Nanobody design against an HPt domain-containing protein

The starting design is a 122-residue nanobody that sets its three binding loops, CDR1 to CDR3, against a mostly helical face of an HPt domain-containing protein from Candidatus Competibacteraceae. All structures and outcomes here are computed, not measured.

Target sequence, possibly one domain of the protein: MGTTPALLNTETALAACRGDPVLAYTLIEQYRTHLPAEQAELVKALAATPPDWETIRKQVHRLQSGSAYLGIERIESAARTLEMALLAHPPTALLMGAWQALERAFDEFLAVPGEDWERRLGVVNRPTGGAVP

Starting nanobody: QVQLVESGGGLVQPGGSLRLSCAASGFLSNIVYWGWYRQAPGKQRELVARFINGRRAYYADSVKGRFTISGDNAKNTVYLQMNSLKPEDTAVYYCNAVEVNRGDDFRLDYYWGQGTQVTVSS

Predicted structure:
Amino acid sequence: MGTTPALLNTETALAACRGDPVLAYTLIEQYRTHLPAEQAELVKALAATPPDWETIRKQVHRLQSGSAYLGIERIESAARTLEMALLAHPPTALLMGAWQALERAFDEFLAVPGEDWERRLGVVNRPTGGAVP
Amino acid sequence: QVQLVESGGGLVQPGGSLRLSCAASGFLSNIVYWGWYRQAPGKQRELVARFINGRRAYYADSVKGRFTISGDNAKNTVYLQMNSLKPEDTAVYYCNAVEVNRGDDFRLDYYWGQGTQVTVSS
């Protein structure tokens, strides 16, 4: 049974953009384009001596907020889990497990070509000059 | 507090031209969307033209080929060139902008102008 959060909840993304599929796709593509830089900053903060936990927590919180707003639910869920782990000060193994789950969520999202998101949001089938929903 | 201000409306004969302008009164750094809407008496507001940075402009079928949206990001200004105007283009025209805010909580901020009247009458 599928209880796994969605890679993209298109209903949420469209609602955030008041039903405008071109705006929704534009924001999803901007998110996708910036995600590798977000990941690199997190890796840099984790590699510091000692790890810069406050920077990581703040960045993961912002990631969770944007992901939730746009309906990117797997990254949202993994980011929330990592943020909660950081606040609870768990054993290192549990923290690294949450980190690895976030990395998998990034990889899954980035593996989907941008044109697939465009189609799923309904952009490709809109006539030039047609009404915005 | 940022405000959008339209200008350039007026009375024009059929076949005439007008150029509308819309300028933001304050700082906007992450505008992702500019739009022109219009509302005729007794009708719902409708999208006329839209510009998303890096994307092809969109036009309603009723204005395609006659209207052109353009922008000047350095001035936080959007324009609507309206040619070959018809009586059915008579409406209050509103500009709209969408800003992406990436603070602690991600959000979209929508801005609307107060509107400018365009009247096409012989």

Numbering runs sequentially along each chain, without an antibody scheme. In CDR1, V32 and Y33 rest against target L23. In CDR2, R50 forms a salt bridge with target D20, and I52 touches target V22, L23 and T26. In CDR3, F106 lies across target S65, G66, Y69 and L70, while L108 meets target C17, L27 and Y69.

Every replacement is made in the nanobody, on the best design so far, called the incumbent.

1. I52Y, in CDR2, ranks higher than the start and becomes the incumbent. The tyrosine keeps the isoleucine's contacts with target V22 and L23, gives up T26 and adds a hydrogen bond to D20. A ring tipped with a hydroxyl plausibly suits this nonpolar patch beside an acid. Binder R56 also gains a salt bridge with target E118, which may contribute.

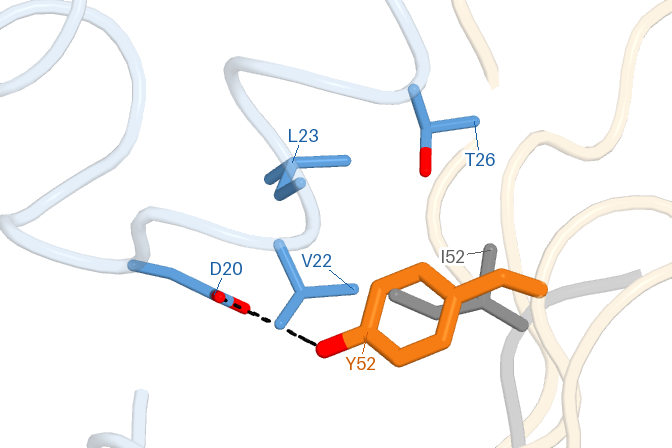
I52Y beside target D20, V22, L23 and T26, with the old side chain gray, the new one orange and target residues blue. These views use one predicted model apiece and draw its polar contacts as dashes; the description keeps to bonds found in a majority of the models.

2. Y52E and Y59H in CDR2, with R102I in CDR3, are strongly disfavored by the calculation. No reliable binding arrangement emerges. Glutamate would put negative charge near target D20, and isoleucine cannot make R102's hydrogen bond to target Q30. Either could matter, whereas Y59 only grazes the target.

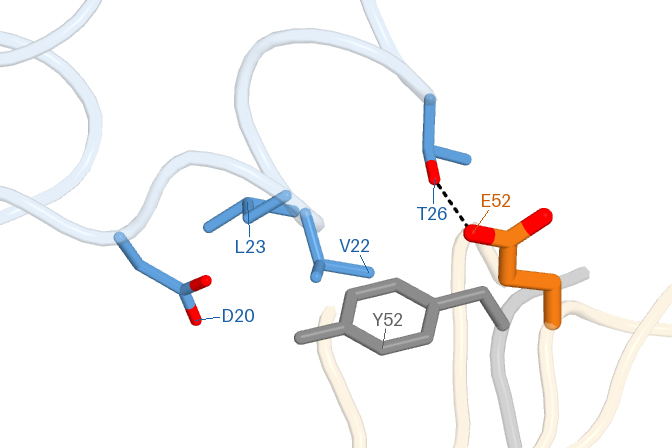
Y52E with target D20, V22, L23 and T26.

3. R107T, L108A and Y110R, all in CDR3, rank far lower, and the variant cannot be placed with confidence. R107 is peripheral, but alanine would shorten L108's reach toward target C17, L27 and Y69, and arginine at 110 would face the like charge of target R18. This trial cannot separate those possible costs.

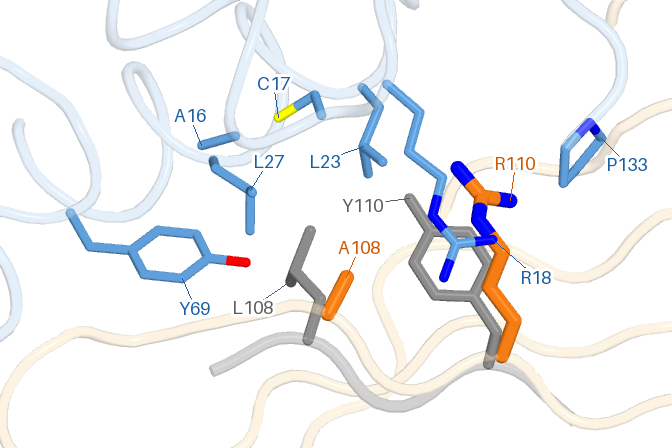
L108A and Y110R, laid onto the earlier design's pose, near target C17, R18, L27 and Y69.

4. R56F, in CDR2, is predicted to be harmful. The arginine's salt bridge with target E118 gives way to a ring contact with target V22. The added nonpolar contact apparently does not repay the lost charge pair.

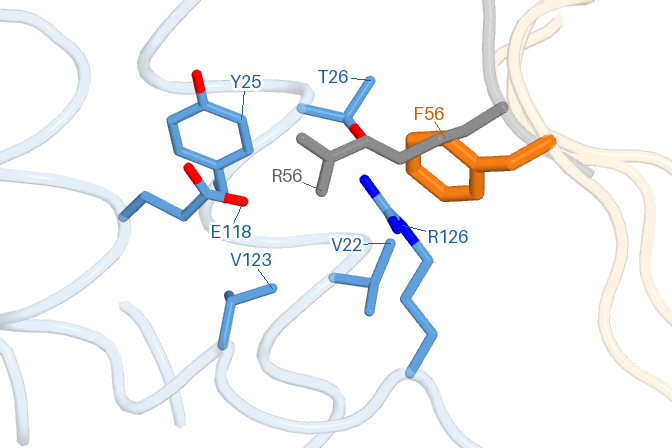
R56F with target V22, Y25, T26 and E118.

5. The CDR3 replacements V100E, R107Y and L108Y are computed to be highly unfavorable, leaving the complex uncertain. In the incumbent, V100 and L108 both touch target L27, while R107 skims target Y69. A charge and a bulkier polar ring may fit poorly against that leucine, though neither is tested alone.

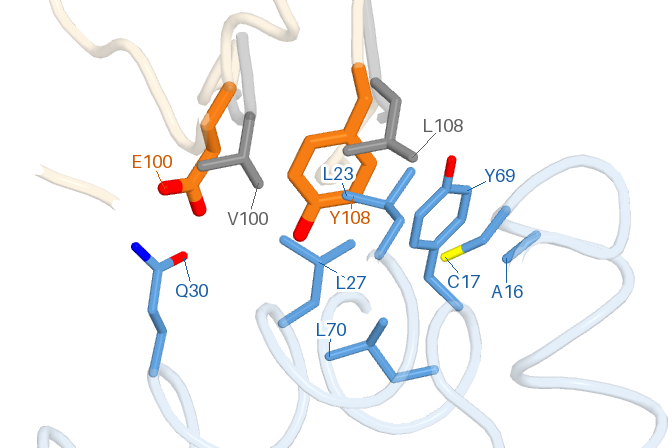
L108Y and V100E near target L23, L27, Y69 and L70.

6. With Y52R, N53T and R56Y in CDR2, the design ranks much lower and has no dependable pose. The replacements remove Y52's ring from target V22 and L23, alter the side chain touching target T26, and take away the charge paired with target E118. That last loss echoes trial 4 but need not explain the whole drop.

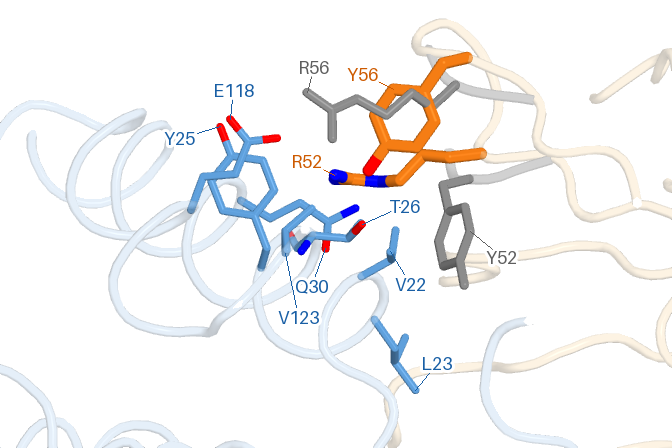
Y52R and R56Y, laid onto the earlier design's pose, near target V22, L23 and E118.

7. I31N in CDR1, R55Q in CDR2 and Y110F in CDR3 are favored by the calculation, and all are carried forward. Where Y110 meets target R18, F110 also reaches C17 and L23, perhaps because a ring without a hydroxyl settles better there. N31 and Q55 only brush the target. The pose shifts too: binder Y33 takes over from V32 against target T26 and L27, and framework Y37 hydrogen-bonds to target D20. No single replacement can claim the gain.

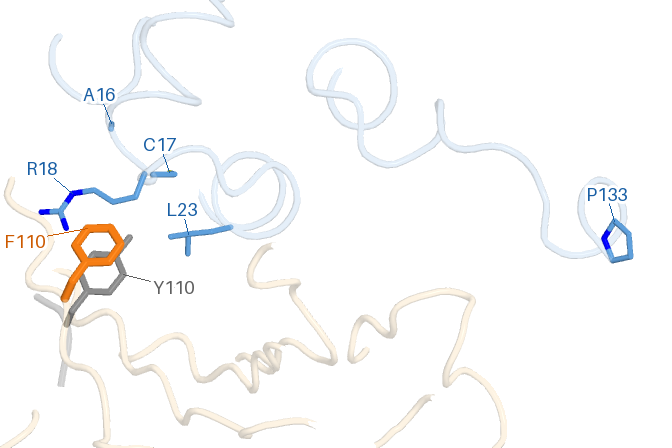
Y110F with target A16, C17, R18 and L23.

8. R50N in CDR2, with V98P and L108I in CDR3, is predicted to be very harmful. N50 still touches target V22 but loses L23 and the salt bridge to D20. Although the pose shifts, P98 and I108 keep their predecessors' contacts. The missing charge pair is the most visible suspect, but proline could also strain the backbone.

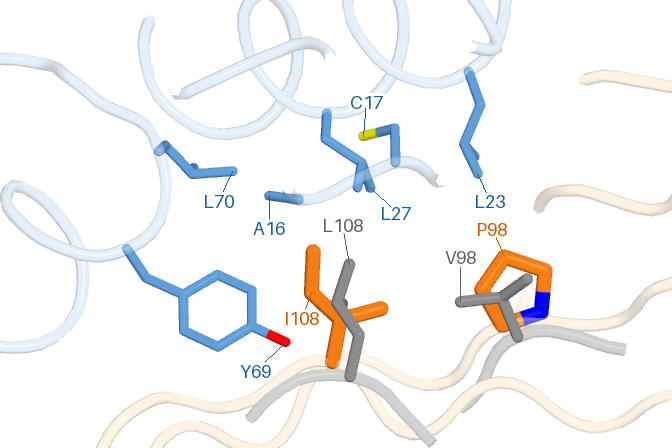
L108I and V98P near target L23, L27, Y69 and L70.

9. Combining R50N in CDR2 with R102S and D105S in CDR3 ranks far below the incumbent. No trustworthy complex is found. The charge that pairs with target D20 is again removed, along with the aspartate that hydrogen-bonds to target H61; R102 is only marginally in contact here. This adds to the case for R50 without isolating it.

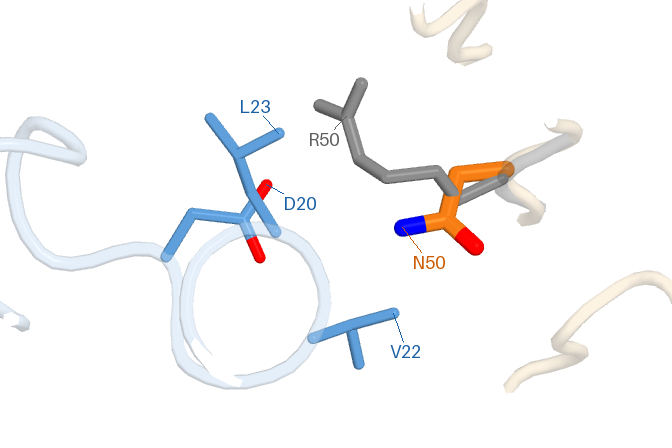
R50N, laid onto the earlier design's pose, with target D20, V22 and L23.

10. Y33F, in CDR1, is computed to be unfavorable. The ring still lies against target L23, T26 and L27, but without its hydroxyl it loses hydrogen bonds to target Q30 and the backbone of T26. In this pose, those bonds appear to be worth keeping.

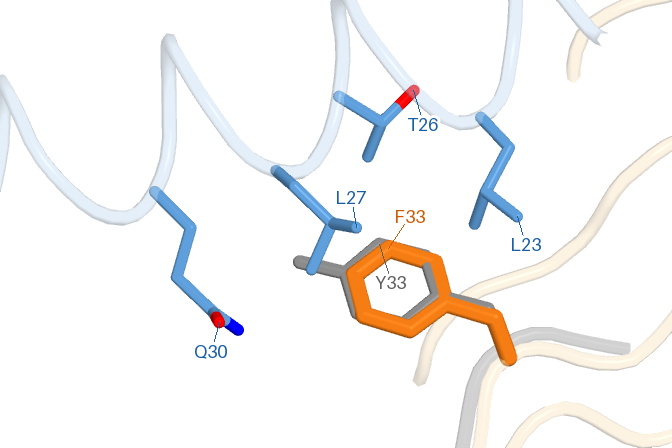
Y33F with target L23, T26, L27 and Q30.

11. Y33F in CDR1, Q55N in CDR2 and L108P in CDR3 are heavily disfavored by the calculation. The pose moves, and F33 touches only target T26 and Q30, while N55 has no steady partner. Proline, which lacks a backbone NH, keeps the contacts with target L27 and Y69 but loses the backbone hydrogen bond to Y69. Nearby CDR3 hydrogen bonds to target H61 and S65 also vanish, suggesting a disturbed loop.

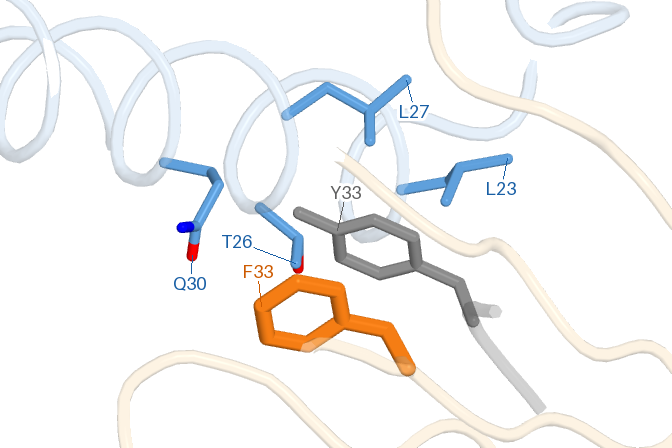
Y33F among target L23, T26, L27 and Q30.

12. Y58L in CDR2, together with F106P and F110L in CDR3, ranks much lower, with no clear docking position. Aromatic rings are removed from beside target V22 and R126, from the S65–L70 patch, and from C17, R18 and L23. Smaller side chains may cover these surfaces poorly, and proline may upset the backbone hydrogen bond to target S65.

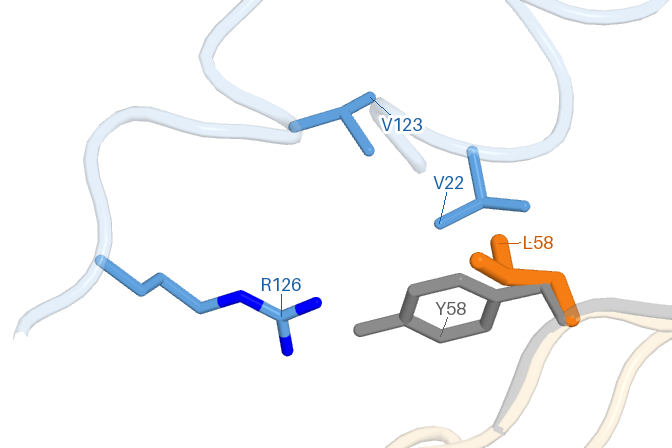
Y58L, laid onto the earlier design's pose, with target V22, V123 and R126.

13. At the same positions, Y58D, F106L and F110S are predicted to be severely harmful. Again the binder cannot be placed reliably. Since proline is absent this time, the shared loss of aromatic surface is a reasonable explanation, though which ring matters most is unresolved.

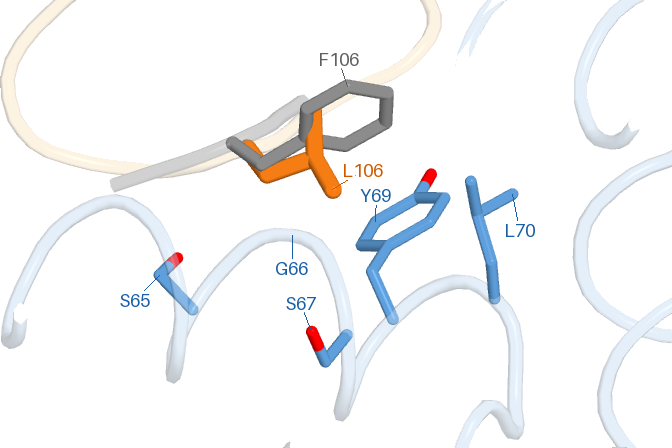
F106L, laid onto the earlier design's pose, with target S65, G66, Y69 and L70.

14. L28I and Y33F in CDR1, with Y52I in CDR2, rank higher and form the new incumbent. Position 28 has no steady target contact before or after. In a shifted pose, I52 sits against target V22 and Y25, whereas Y52 had come to hydrogen-bond with target Q30. F33 lies on target T26, L27 and Q30. Binder N31 now hydrogen-bonds to Q30, and R56 regains its salt bridge with target E118. These bonds may offset the lost hydroxyls. Set beside trials 1 and 10, the result suggests that the preferences at 33 and 52 depend on their surroundings.

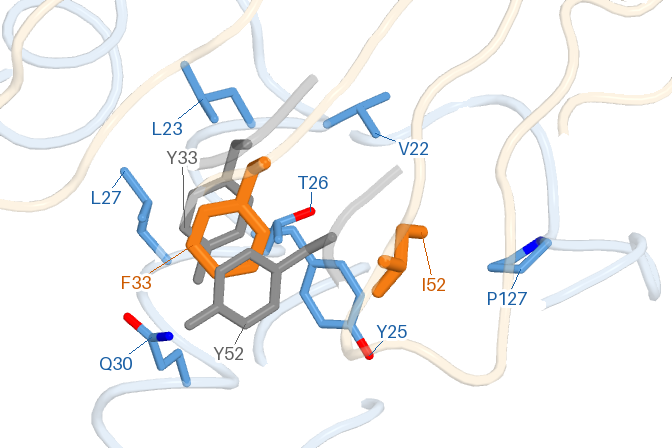
Y33F and Y52I near target V22, Y25, T26, L27 and Q30.

15. F110E, in CDR3, is predicted to be harmless but no improvement, so the incumbent stays. Glutamate trades the ring's contacts with target C17 and L23 for a salt bridge with R18. Meanwhile binder R50 loses its bridge to target D20 and sits near the like charge of R18. The gains and losses seem to cancel.

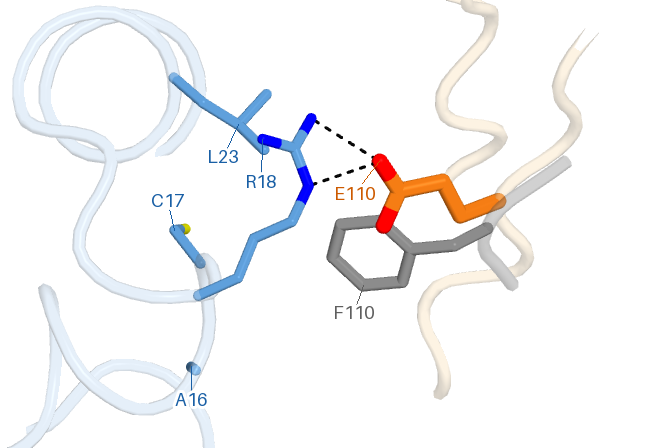
F110E with target A16, C17, R18 and L23.

16. F33Y in CDR1, F51V in CDR2 and L108F in CDR3 are computed to be strongly unfavorable. Y33 loses target L27 without recovering its earlier hydrogen bonds, and position 51 still only grazes target T26. F108 adds a contact with target L70, and binder R102 gains a salt bridge with target E38. However, N31's bond to target Q30, R50's bridge to D20 and I52's contact with V22 disappear, which may outweigh those additions.

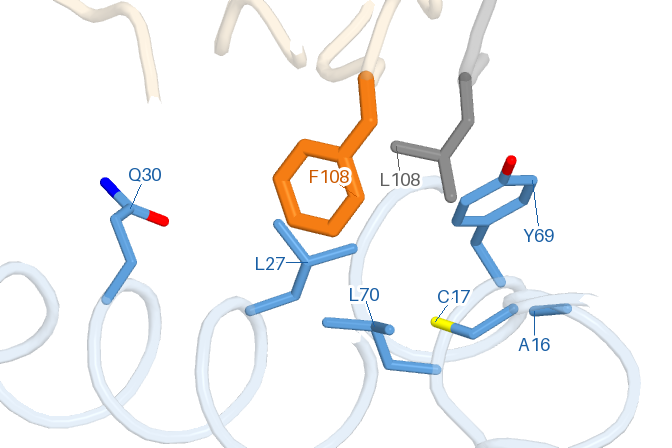
L108F near target C17, L27, Y69 and L70.

17. N53D and Q55G in CDR2, with R102T in CDR3, rank about level with the incumbent and are not kept. Positions 53 and 55 have little or no target contact either way. T102 loses the arginine's hydrogen bond to target Q30, while binder F33 gains target L23 and D105 regains its bond to target H61, possibly compensating.

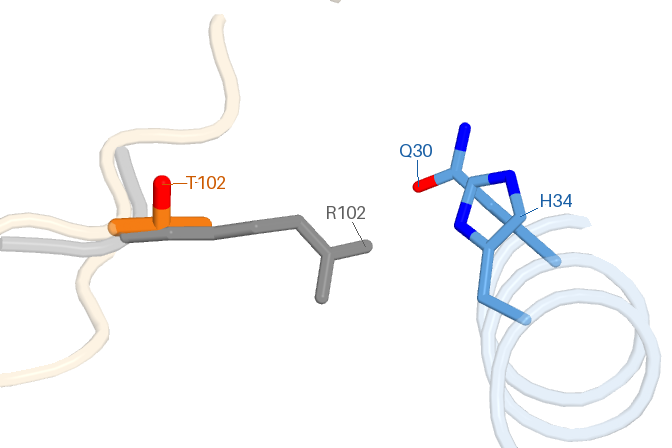
R102T with target Q30 and H34.

The best design overall comes from trial 14. It ranks far higher than the start and has a confidently predicted interface. Its net replacements are L28I, I31N, Y33F, R55Q and Y110F, with position 52 back at isoleucine.

Final nanobody: QVQLVESGGGLVQPGGSLRLSCAASGFISNNVFWGWYRQAPGKQRELVARFINGQRAYYADSVKGRFTISGDNAKNTVYLQMNSLKPEDTAVYYCNAVEVNRGDDFRLDFYWGQGTQVTVSS

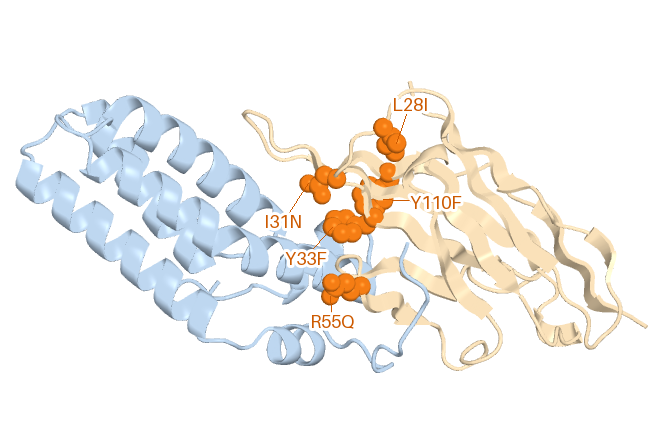
The whole final complex, with the target pale blue, the binder pale orange and side chains that differ from the start as orange spheres.

The predictions favor a binder that covers target V22, L23, T26 and L27 with nonpolar side chains, using a ring at 33, isoleucine or tyrosine at 52, valine at 98 and leucine at 108. Positions 33 and 52 are best judged together, with F33 and I52 in the top design. Phenylalanine at 106 covers target G66, Y69 and L70, beside CDR3 backbone hydrogen bonds to target H61 and S65. Position 110 accepts either phenylalanine against target C17, R18 and L23 or glutamate paired with R18.

Around this core, the predictions favor arginines at 50 and 56 facing target D20 and E118, and a hydrogen-bond partner such as N31 for target Q30. Positions 53, 55 and 102 look more tolerant. They disfavor exchanging R56 for a ring and, on evidence from combined replacements only, shortening R50, altering L108, putting proline in CDR3, or removing the rings at 58, 106 and 110 together.